# Reading a minibinder interface on a HEAT repeat protein

The site posed a mixed chemical problem: a stretch of valines and other nonpolar side chains lay among acidic, basic and amide groups. A binder had to cover the greasy surface closely while leaving the polar groups with partners or access to water.

The target was a HEAT repeat-containing protein from Methanocella sp. CWC-04, possibly just one domain of it, and the binder was a 69-residue minibinder. Every structure and binding outcome here came from computation, not experiment.

Target sequence: MPGKNSFMPDECYVLEHKEISSLIRSLADHNMSERSAESLINMGRQAVQPLIVALKDPNMDVRGNAAWILGSIRDERAIEPLIGMLKDEELEARVVAGVALIKIGMPAVEPLIASLKRCDSKLKRTTANVLMGLCKEDRVDTGSKQKIMNTLRSI

Starting binder: MKKKKPSKWFRLELISKALKKIKEKLKGDEPSYDLIKIILFEELGLDYKDGDNKLAYAIASFILNEILE

Co-folded model of the target and the binder:
Amino acid sequence: MPGKNSFMPDECYVLEHKEISSLIRSLADHNMSERSAESLINMGRQAVQPLIVALKDPNMDVRGNAAWILGSIRDERAIEPLIGMLKDEELEARVVAGVALIKIGMPAVEPLIASLKRCDSKLKRTTANVLMGLCKEDRVDTGSKQKIMNTLRSI
Amino acid sequence: MKKKKPSKWFRLELISKALKKIKEKLKGDEPSYDLIKIILFEELGLDYKDGDNKLAYAIASFILNEILE
Repeated sequence: MPGKNSFMPDECYVLEHKEISSLIRSLADHNMSERSAESLINMGRQAVQPLIVALKDPNMDVRGNAAWILGSIRDERAIEPLIGMLKDEELEARVVAGVALIKIGMPAVEPLIASLKRCDSKLKRTTANVLMGLCKEDRVDTGSKQKIMNTLRSI
Repeated sequence: MKKKKPSKWFRLELISKALKKIKEKLKGDEPSYDLIKIILFEELGLDYKDGDNKLAYAIASFILNEILE
């Protein structure tokens, strides 16, 4: 067996994954969710993939809390999953997904425009509302704002 | 009496409470982005410091448009 450095990344990954999984489960607990969310945000990019999985949790509190945390981390990997969450059956979950996309900012613009072209009329309205929010955000450059406005005028 | 510090943490439970307050305020009058921002600040702990004003405005605009439909 070829030797590697004495550090074993698989053991670190397993320990961090167990901690992240426990924190995500705690998102369902109204008493613990605030501390768990803060911990997951502080872990940053390490927590992104497990949080993306949590967007599909049967518990709405887990889905919504995961979406908020992903918006706070602002990792682009969350964009397409969050766009998918804009069609969640629960209004509150849809709202948090849109909020998360606005918090991510400019990287969400092009994927949202692309999604707008393929969706049904209700999802189209919610997607358009996210884009209108992004137009008010300073972190979105003028060219992207103009593209949003041109797109929204054509619908 | 000291004001309770708003939580920066954004939970679905707090969203539902904020949406309910917004809908009640909209029953009798025209929508107001300023009123919506105040409710979001109080219920969701959105801090207006250090650039958060534009983000809070973007979020309020989105939420208002969602619930007016």

In the starting model, binder helix 3 laid Phe62 across the target's Val95, Gly98, Val99, Ile102, Asn129 and Val130. Binder helix 1 met the region around target Met60 and Glu92, and the loop before it reached target Glu34 and Trp68. Each step made a pair of substitutions in the parent, the best design up to that point, and was compared with it.

## Helix 3 and the surrounding contacts

Step 1, Glu13→Tyr + Phe62→Val, ranked far lower than the parent. Binder Glu13, in helix 1, had hydrogen-bonded to target His30, while Phe62 had covered the nonpolar patch. Valine is much smaller than phenylalanine and probably left that patch underfilled. The variant could not be placed confidently on the target, so its contacts were unknown.

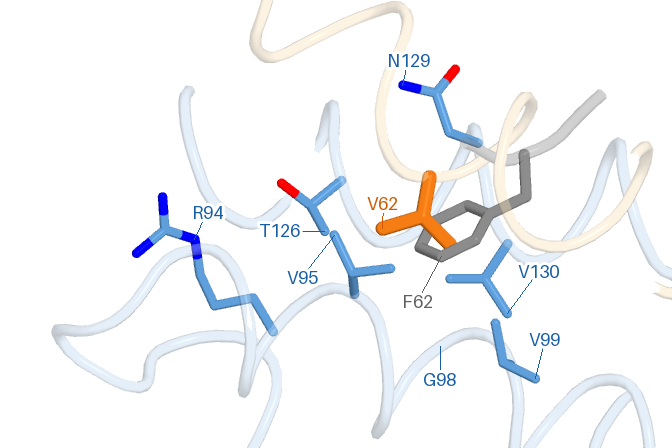
Phe62→Val near target Val95, Val99 and Val130, with the old side chain gray, the new one orange and target residues blue. Dashes in these pictures mark polar contacts in a single prediction; the discussion ignores those that don't recur across predictions.

With Ser16→Asn + Glu66→His in step 2, computed binding went down sharply. Binder Ser16, in helix 1, had hydrogen-bonded to target Glu92. Binder Glu66, in helix 3, had formed a salt bridge with target Arg125 and hydrogen bonds to Thr126 and Asn129. No reliable pose emerged, but the longer asparagine or the rigid histidine ring may have fitted its polar neighbours poorly.

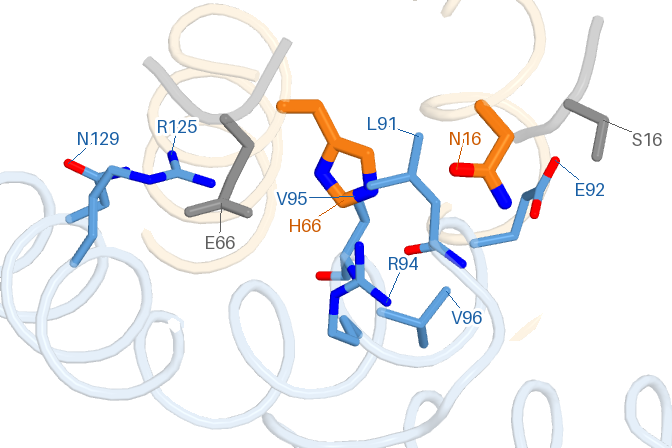
Ser16→Asn + Glu66→His, laid onto the parent's pose, near target Glu92, Arg125 and Asn129.

Step 3, Leu46→Lys + Glu66→Ile, was predicted to weaken binding. Binder Leu46, in a loop, had rested against target Trp68, and lysine brought a charge to that nonpolar contact. Isoleucine, branched close to the backbone, may have been too short or stiff for position 66. With the placement uncertain, both explanations remained guesses.

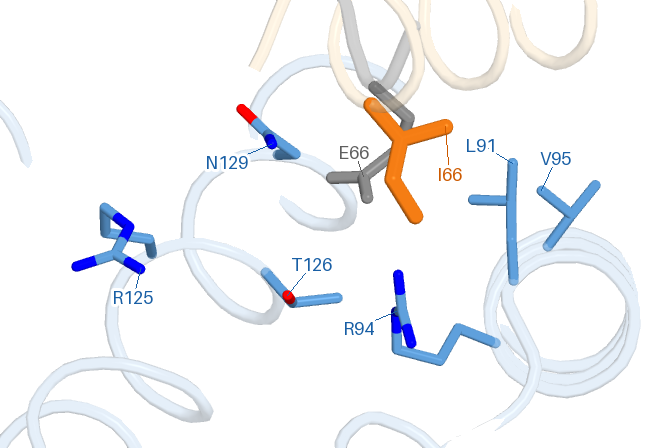
Glu66→Ile near target Val95, Arg125, Thr126 and Asn129.

Lys8→Met + Leu55→Gly ranked lower in step 4. Binder Lys8 had only grazed target Trp68, whereas Leu55, in helix 3, had leaned on target Ile102 and Lys103. Glycine offers no side chain and tends to destabilize helices, making it the likelier cause, although the model gave no trustworthy arrangement to check.

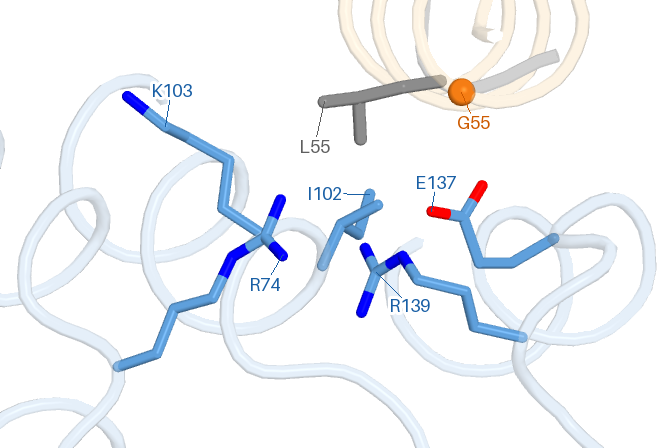
Leu55→Gly near target Ile102 and Lys103.

In step 5, Glu13→His + Phe62→Met, computed binding went down. The binder's contact with target His30 and its cover over the valine patch were both altered, and the pose was again unresolved. Methionine is nonpolar but flexible, and may have been a poor replacement for a broad, flat ring.

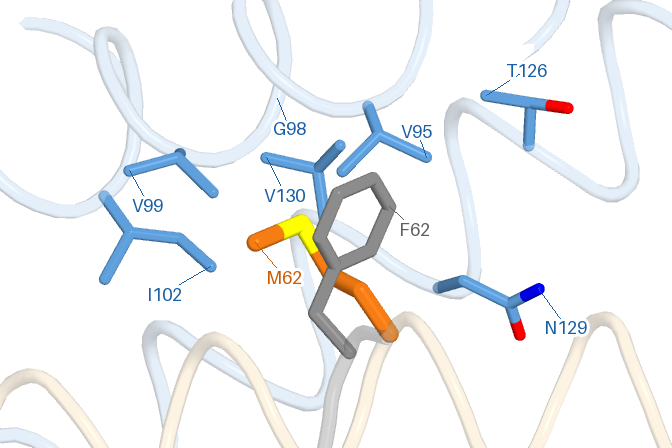
Phe62→Met, laid onto the parent's pose, near target Val95, Val99, Ile102 and Val130.

Step 6, Leu19→Tyr + Phe62→Lys, was predicted to weaken binding greatly. Binder Leu19, in helix 1, had touched target Leu91, where tyrosine added bulk. Lysine at 62 would have carried a charge toward mostly nonpolar surface, a plausible penalty, though no dependable complex was obtained. The starting design remained the parent.

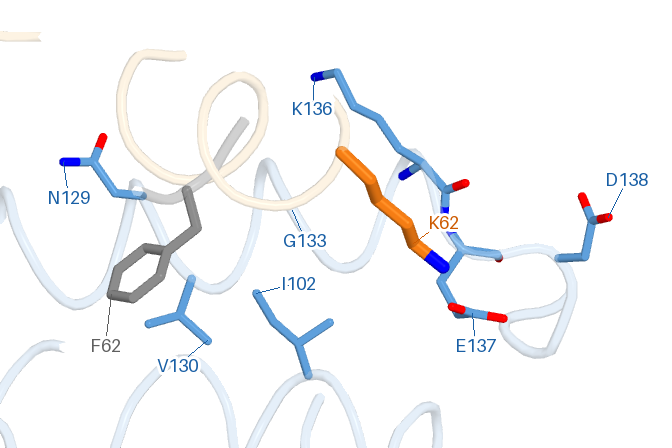
Phe62→Lys, laid onto the parent's pose, near target Ile102, Asn129, Val130 and Lys136.

## The beginnings of helices 1 and 3

Step 7, Leu12→Phe + Lys54→Ser, ranked far higher and became the parent. Binder Leu12, in helix 1, had touched target Met60 and Glu92. Phenylalanine kept those contacts, extended to target Asp61, Gly64, Asn65, Ala93 and Val96, and made a backbone hydrogen bond to Asn65. The small glycine and alanine of the target apparently left room for a ring.

In helix 3, binder Lys54 had merely lain against target Asp138. Serine kept that contact and hydrogen-bonded to target Glu137 and the backbone of Asp138, suggesting that a short hydroxyl suited this acidic loop. Binder Arg11 also settled against target Glu34. Since the substitutions came together, their shares of the gain could not be separated.

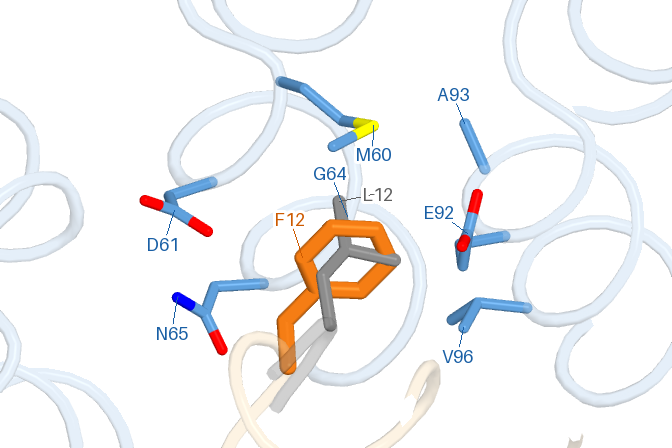
Leu12→Phe among target Met60, Gly64, Asn65, Glu92, Ala93 and Val96.

Arg11→Pro + Glu13→Asp, step 8, was predicted to weaken binding. Proline gave up the loop arginine's contact with target Glu34 and only brushed target Ser33 and Asn65. Asp13 hydrogen-bonded to target His30, and binder Trp9 found extra contacts. However, binder Phe10 left target Val96, and both Ile15's packing and Ser16's hydrogen bond with target Glu92 disappeared. The new contacts seemingly did not repay these losses.

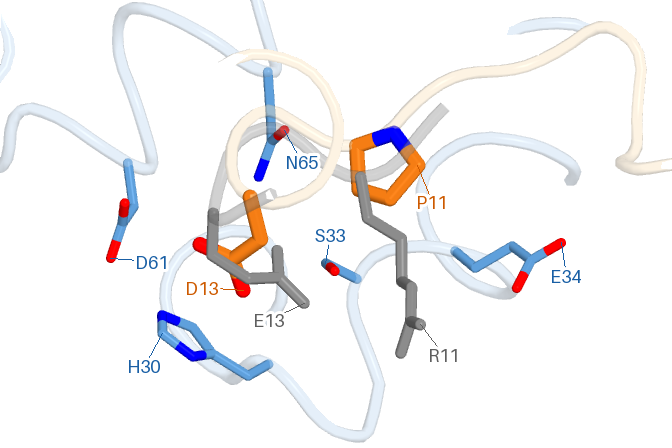
Arg11→Pro + Glu13→Asp near target His30, Ser33, Glu34 and Asn65.

Computed binding fell steeply in step 9, with Phe10→Trp + Ser54→Lys. Binder Phe10 had spanned target Trp68 and Val96. The larger tryptophan kept Trp68 but traded Val96 for the polar Ser33, Glu34 and Asn65, and binder Arg11 lost target Glu34. Restoring lysine at 54 removed the hydrogen bonds to target Glu137 and Asp138. Either the rearranged loop or the missing bonds could have accounted for the drop.

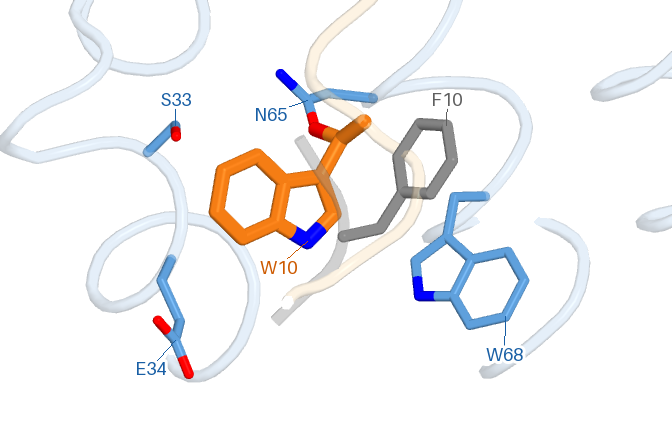
Phe10→Trp, with the old binder laid onto the new pose, near target Ser33, Glu34, Asn65 and Trp68.

## The edges near target Glu34 and Thr126

Step 10, Trp9→Gly + Glu66→Met, was predicted to strengthen binding, and both substitutions were carried forward. In the parent, binder Trp9 had lain against target Glu34, Glu38 and Ile41, with a hydrogen bond to Glu38. Glycine shed these contacts and hydrogen-bonded through its backbone to Glu34.

Binder Glu66 had retained its hydrogen bonds to target Thr126 and Asn129, but no longer bridged to Arg125. Methionine exchanged those bonds for packing against Thr126, Asn129 and Val95. Its long, unbranched chain may have reached the valine patch more easily than histidine or isoleucine, although those had been tried in another parent and with other partners. Neither substitution was tested alone.

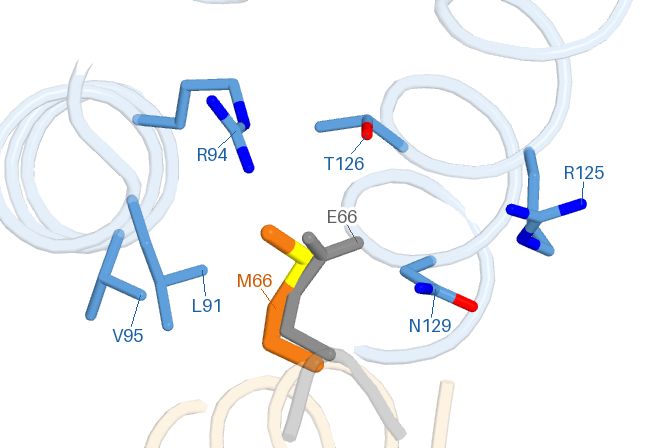
Glu66→Met beside target Val95, Thr126 and Asn129.

## The loop leading into helix 1

Step 11, Arg11→Asn + Leu19→Ile, ranked much lower. The short, neutral asparagine barely reached the target, where arginine had lain along Glu34. Binder residue 19 moved from target Leu91 to Glu92 and Val95, while binder Ile15 shifted off those same residues onto Val96, and Phe10 lost Val96. The pattern suggested that helix 1 had become less well seated.

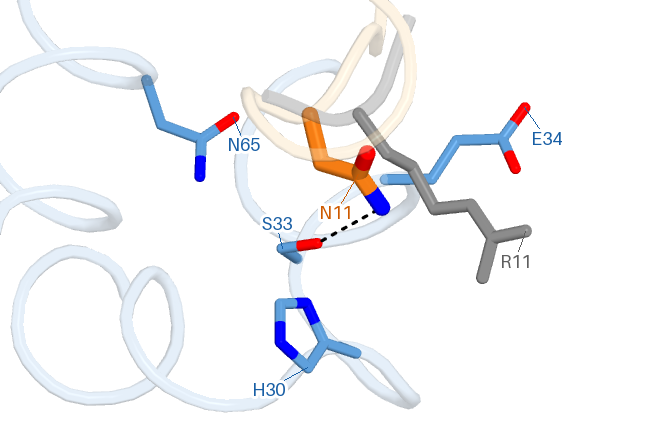
Arg11→Asn near target His30, Ser33, Glu34 and Asn65.

With Arg11→Asn + Lys49→Asp in step 12, computed binding went down. Binder Asn11 hydrogen-bonded to target Ser33 and the backbone of His30, but the Glu34 contact was gone, and binder Ile15 slipped from target Val95 to Val96. Loop position 49 had no lasting contact with the target before or after. That pointed toward the loss of arginine, though the charge reversal could have acted indirectly.

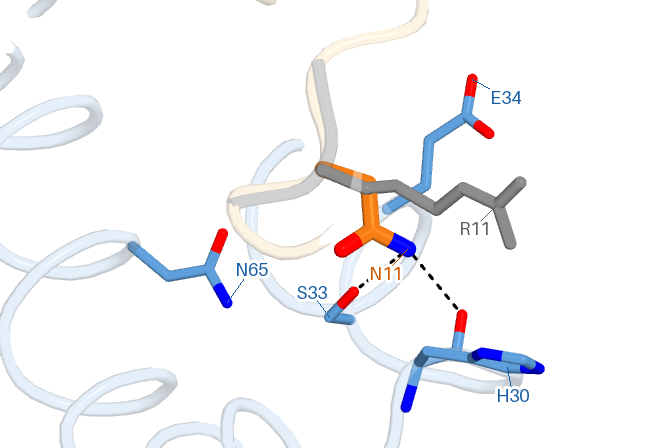
Arg11→Asn beside target His30, Ser33 and Glu34.

Phe10→Gly + Ile59→Val, step 13, was predicted to weaken binding considerably. Binder Val59, in helix 3, still touched target Val99 as isoleucine had. Glycine at 10 made a backbone hydrogen bond to target Ser33 but could not cover Trp68 and Val96. Binder Arg11 and Ile15 moved onto Trp68, and both Gly9 and Arg11 let go of target Glu34. The phenyl ring had probably held the loop in position.

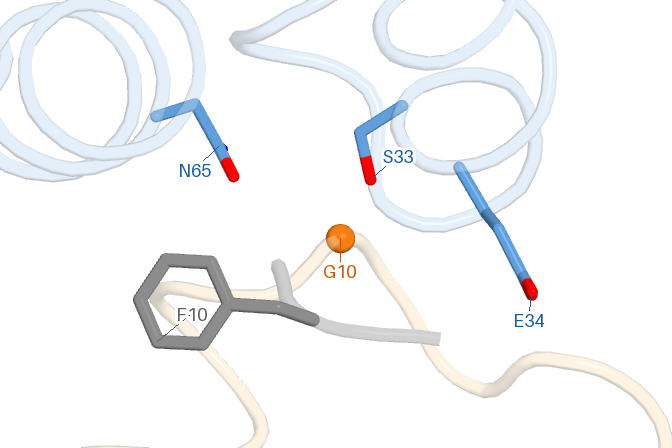
Phe10→Gly, with the old binder laid onto the new pose, near target Ser33, Glu34 and Asn65.

Step 14, Arg11→Asn + Lys23→Gln, ranked well below the parent, a large drop. Binder Asn11 found no persistent partner in place of target Glu34, and binder Ile15 lost target Val95. Position 23, in helix 1, stayed clear of the target with either side chain. The contacts did not fully explain why this fall exceeded that of step 12.

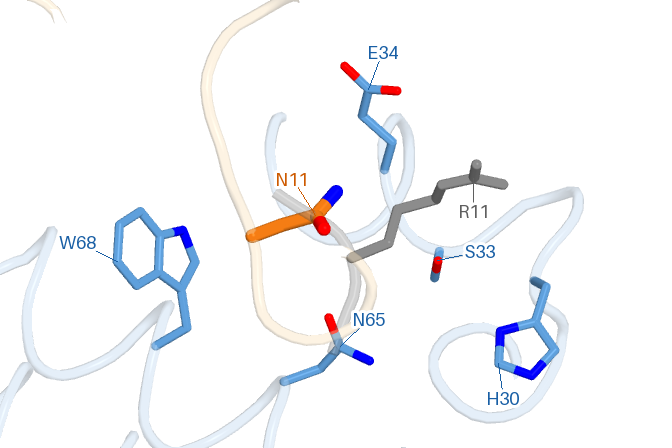
Arg11→Asn near target Ser33, Glu34, Asn65 and Trp68.

For step 15, Arg11→Asn + Glu69→Gln, computed binding went down. Binder Asn11 only skimmed target His30, Ser33 and Asn65. At the binder's C terminus, Glu69 had formed a salt bridge with target Arg125, and glutamine instead hydrogen-bonded to target Asn129. Each substitution removed a charge from beside an opposite one, so both may have contributed.

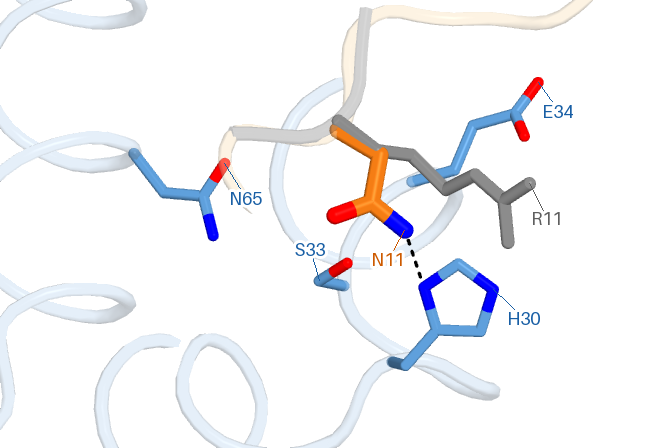
Arg11→Asn near target His30, Ser33 and Asn65.

Step 16, Phe10→Gly + Asn65→Gln, ranked far lower. The binder's residue 65, in helix 3, touched target Asn129 with either amide. Gly10, however, lost target Trp68 and Val96 and scarcely met Glu34. Binder Arg11 again swung from Glu34 to Trp68, while binder Ile15 left Glu92 and Val95 for Val96. The resemblance to step 13 implicated the missing ring.

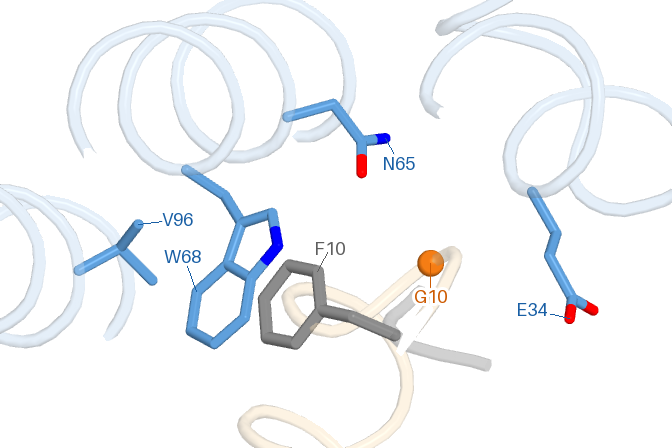
Phe10→Gly near target Glu34, Asn65, Trp68 and Val96.

## The whole interface

The best design was the one from step 10, carrying Trp9→Gly + Leu12→Phe + Lys54→Ser + Glu66→Met. It ranked far higher than the start, and its interface was predicted with confidence.

Final binder: MKKKKPSKGFRFELISKALKKIKEKLKGDEPSYDLIKIILFEELGLDYKDGDNSLAYAIASFILNMILE

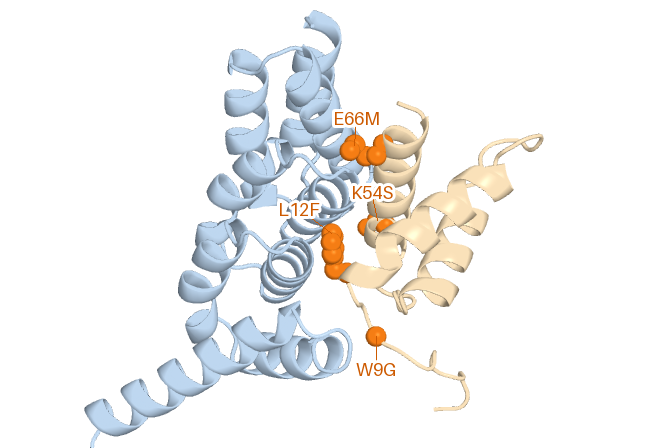
The final complex, with the target pale blue, the binder pale orange and side chains that differ from the start as orange spheres.

The predictions favored phenylalanine at three binder positions: 10 against target Trp68 and Val96, 12 beside target Gly64 and Ala93, and 62 over the patch around target Val95 and Val99. Aliphatic side chains at binder positions 15, 19, 46, 55, 59 and 63, together with the flexible Met66, completed the nonpolar cover.

At the rim, the favored design placed Arg11 and the backbone of Gly9 against target Glu34, Ser16 against Glu92, Ser54 against Glu137 and Asp138, and Glu69 against Arg125. Because substitutions always came in pairs, these preferences were inferences. On that evidence, the predictions argued against glycine or tryptophan at binder position 10, asparagine or proline at 11, valine, methionine or lysine at 62, and trading established packing for an extra hydrogen bond in the loop before helix 1.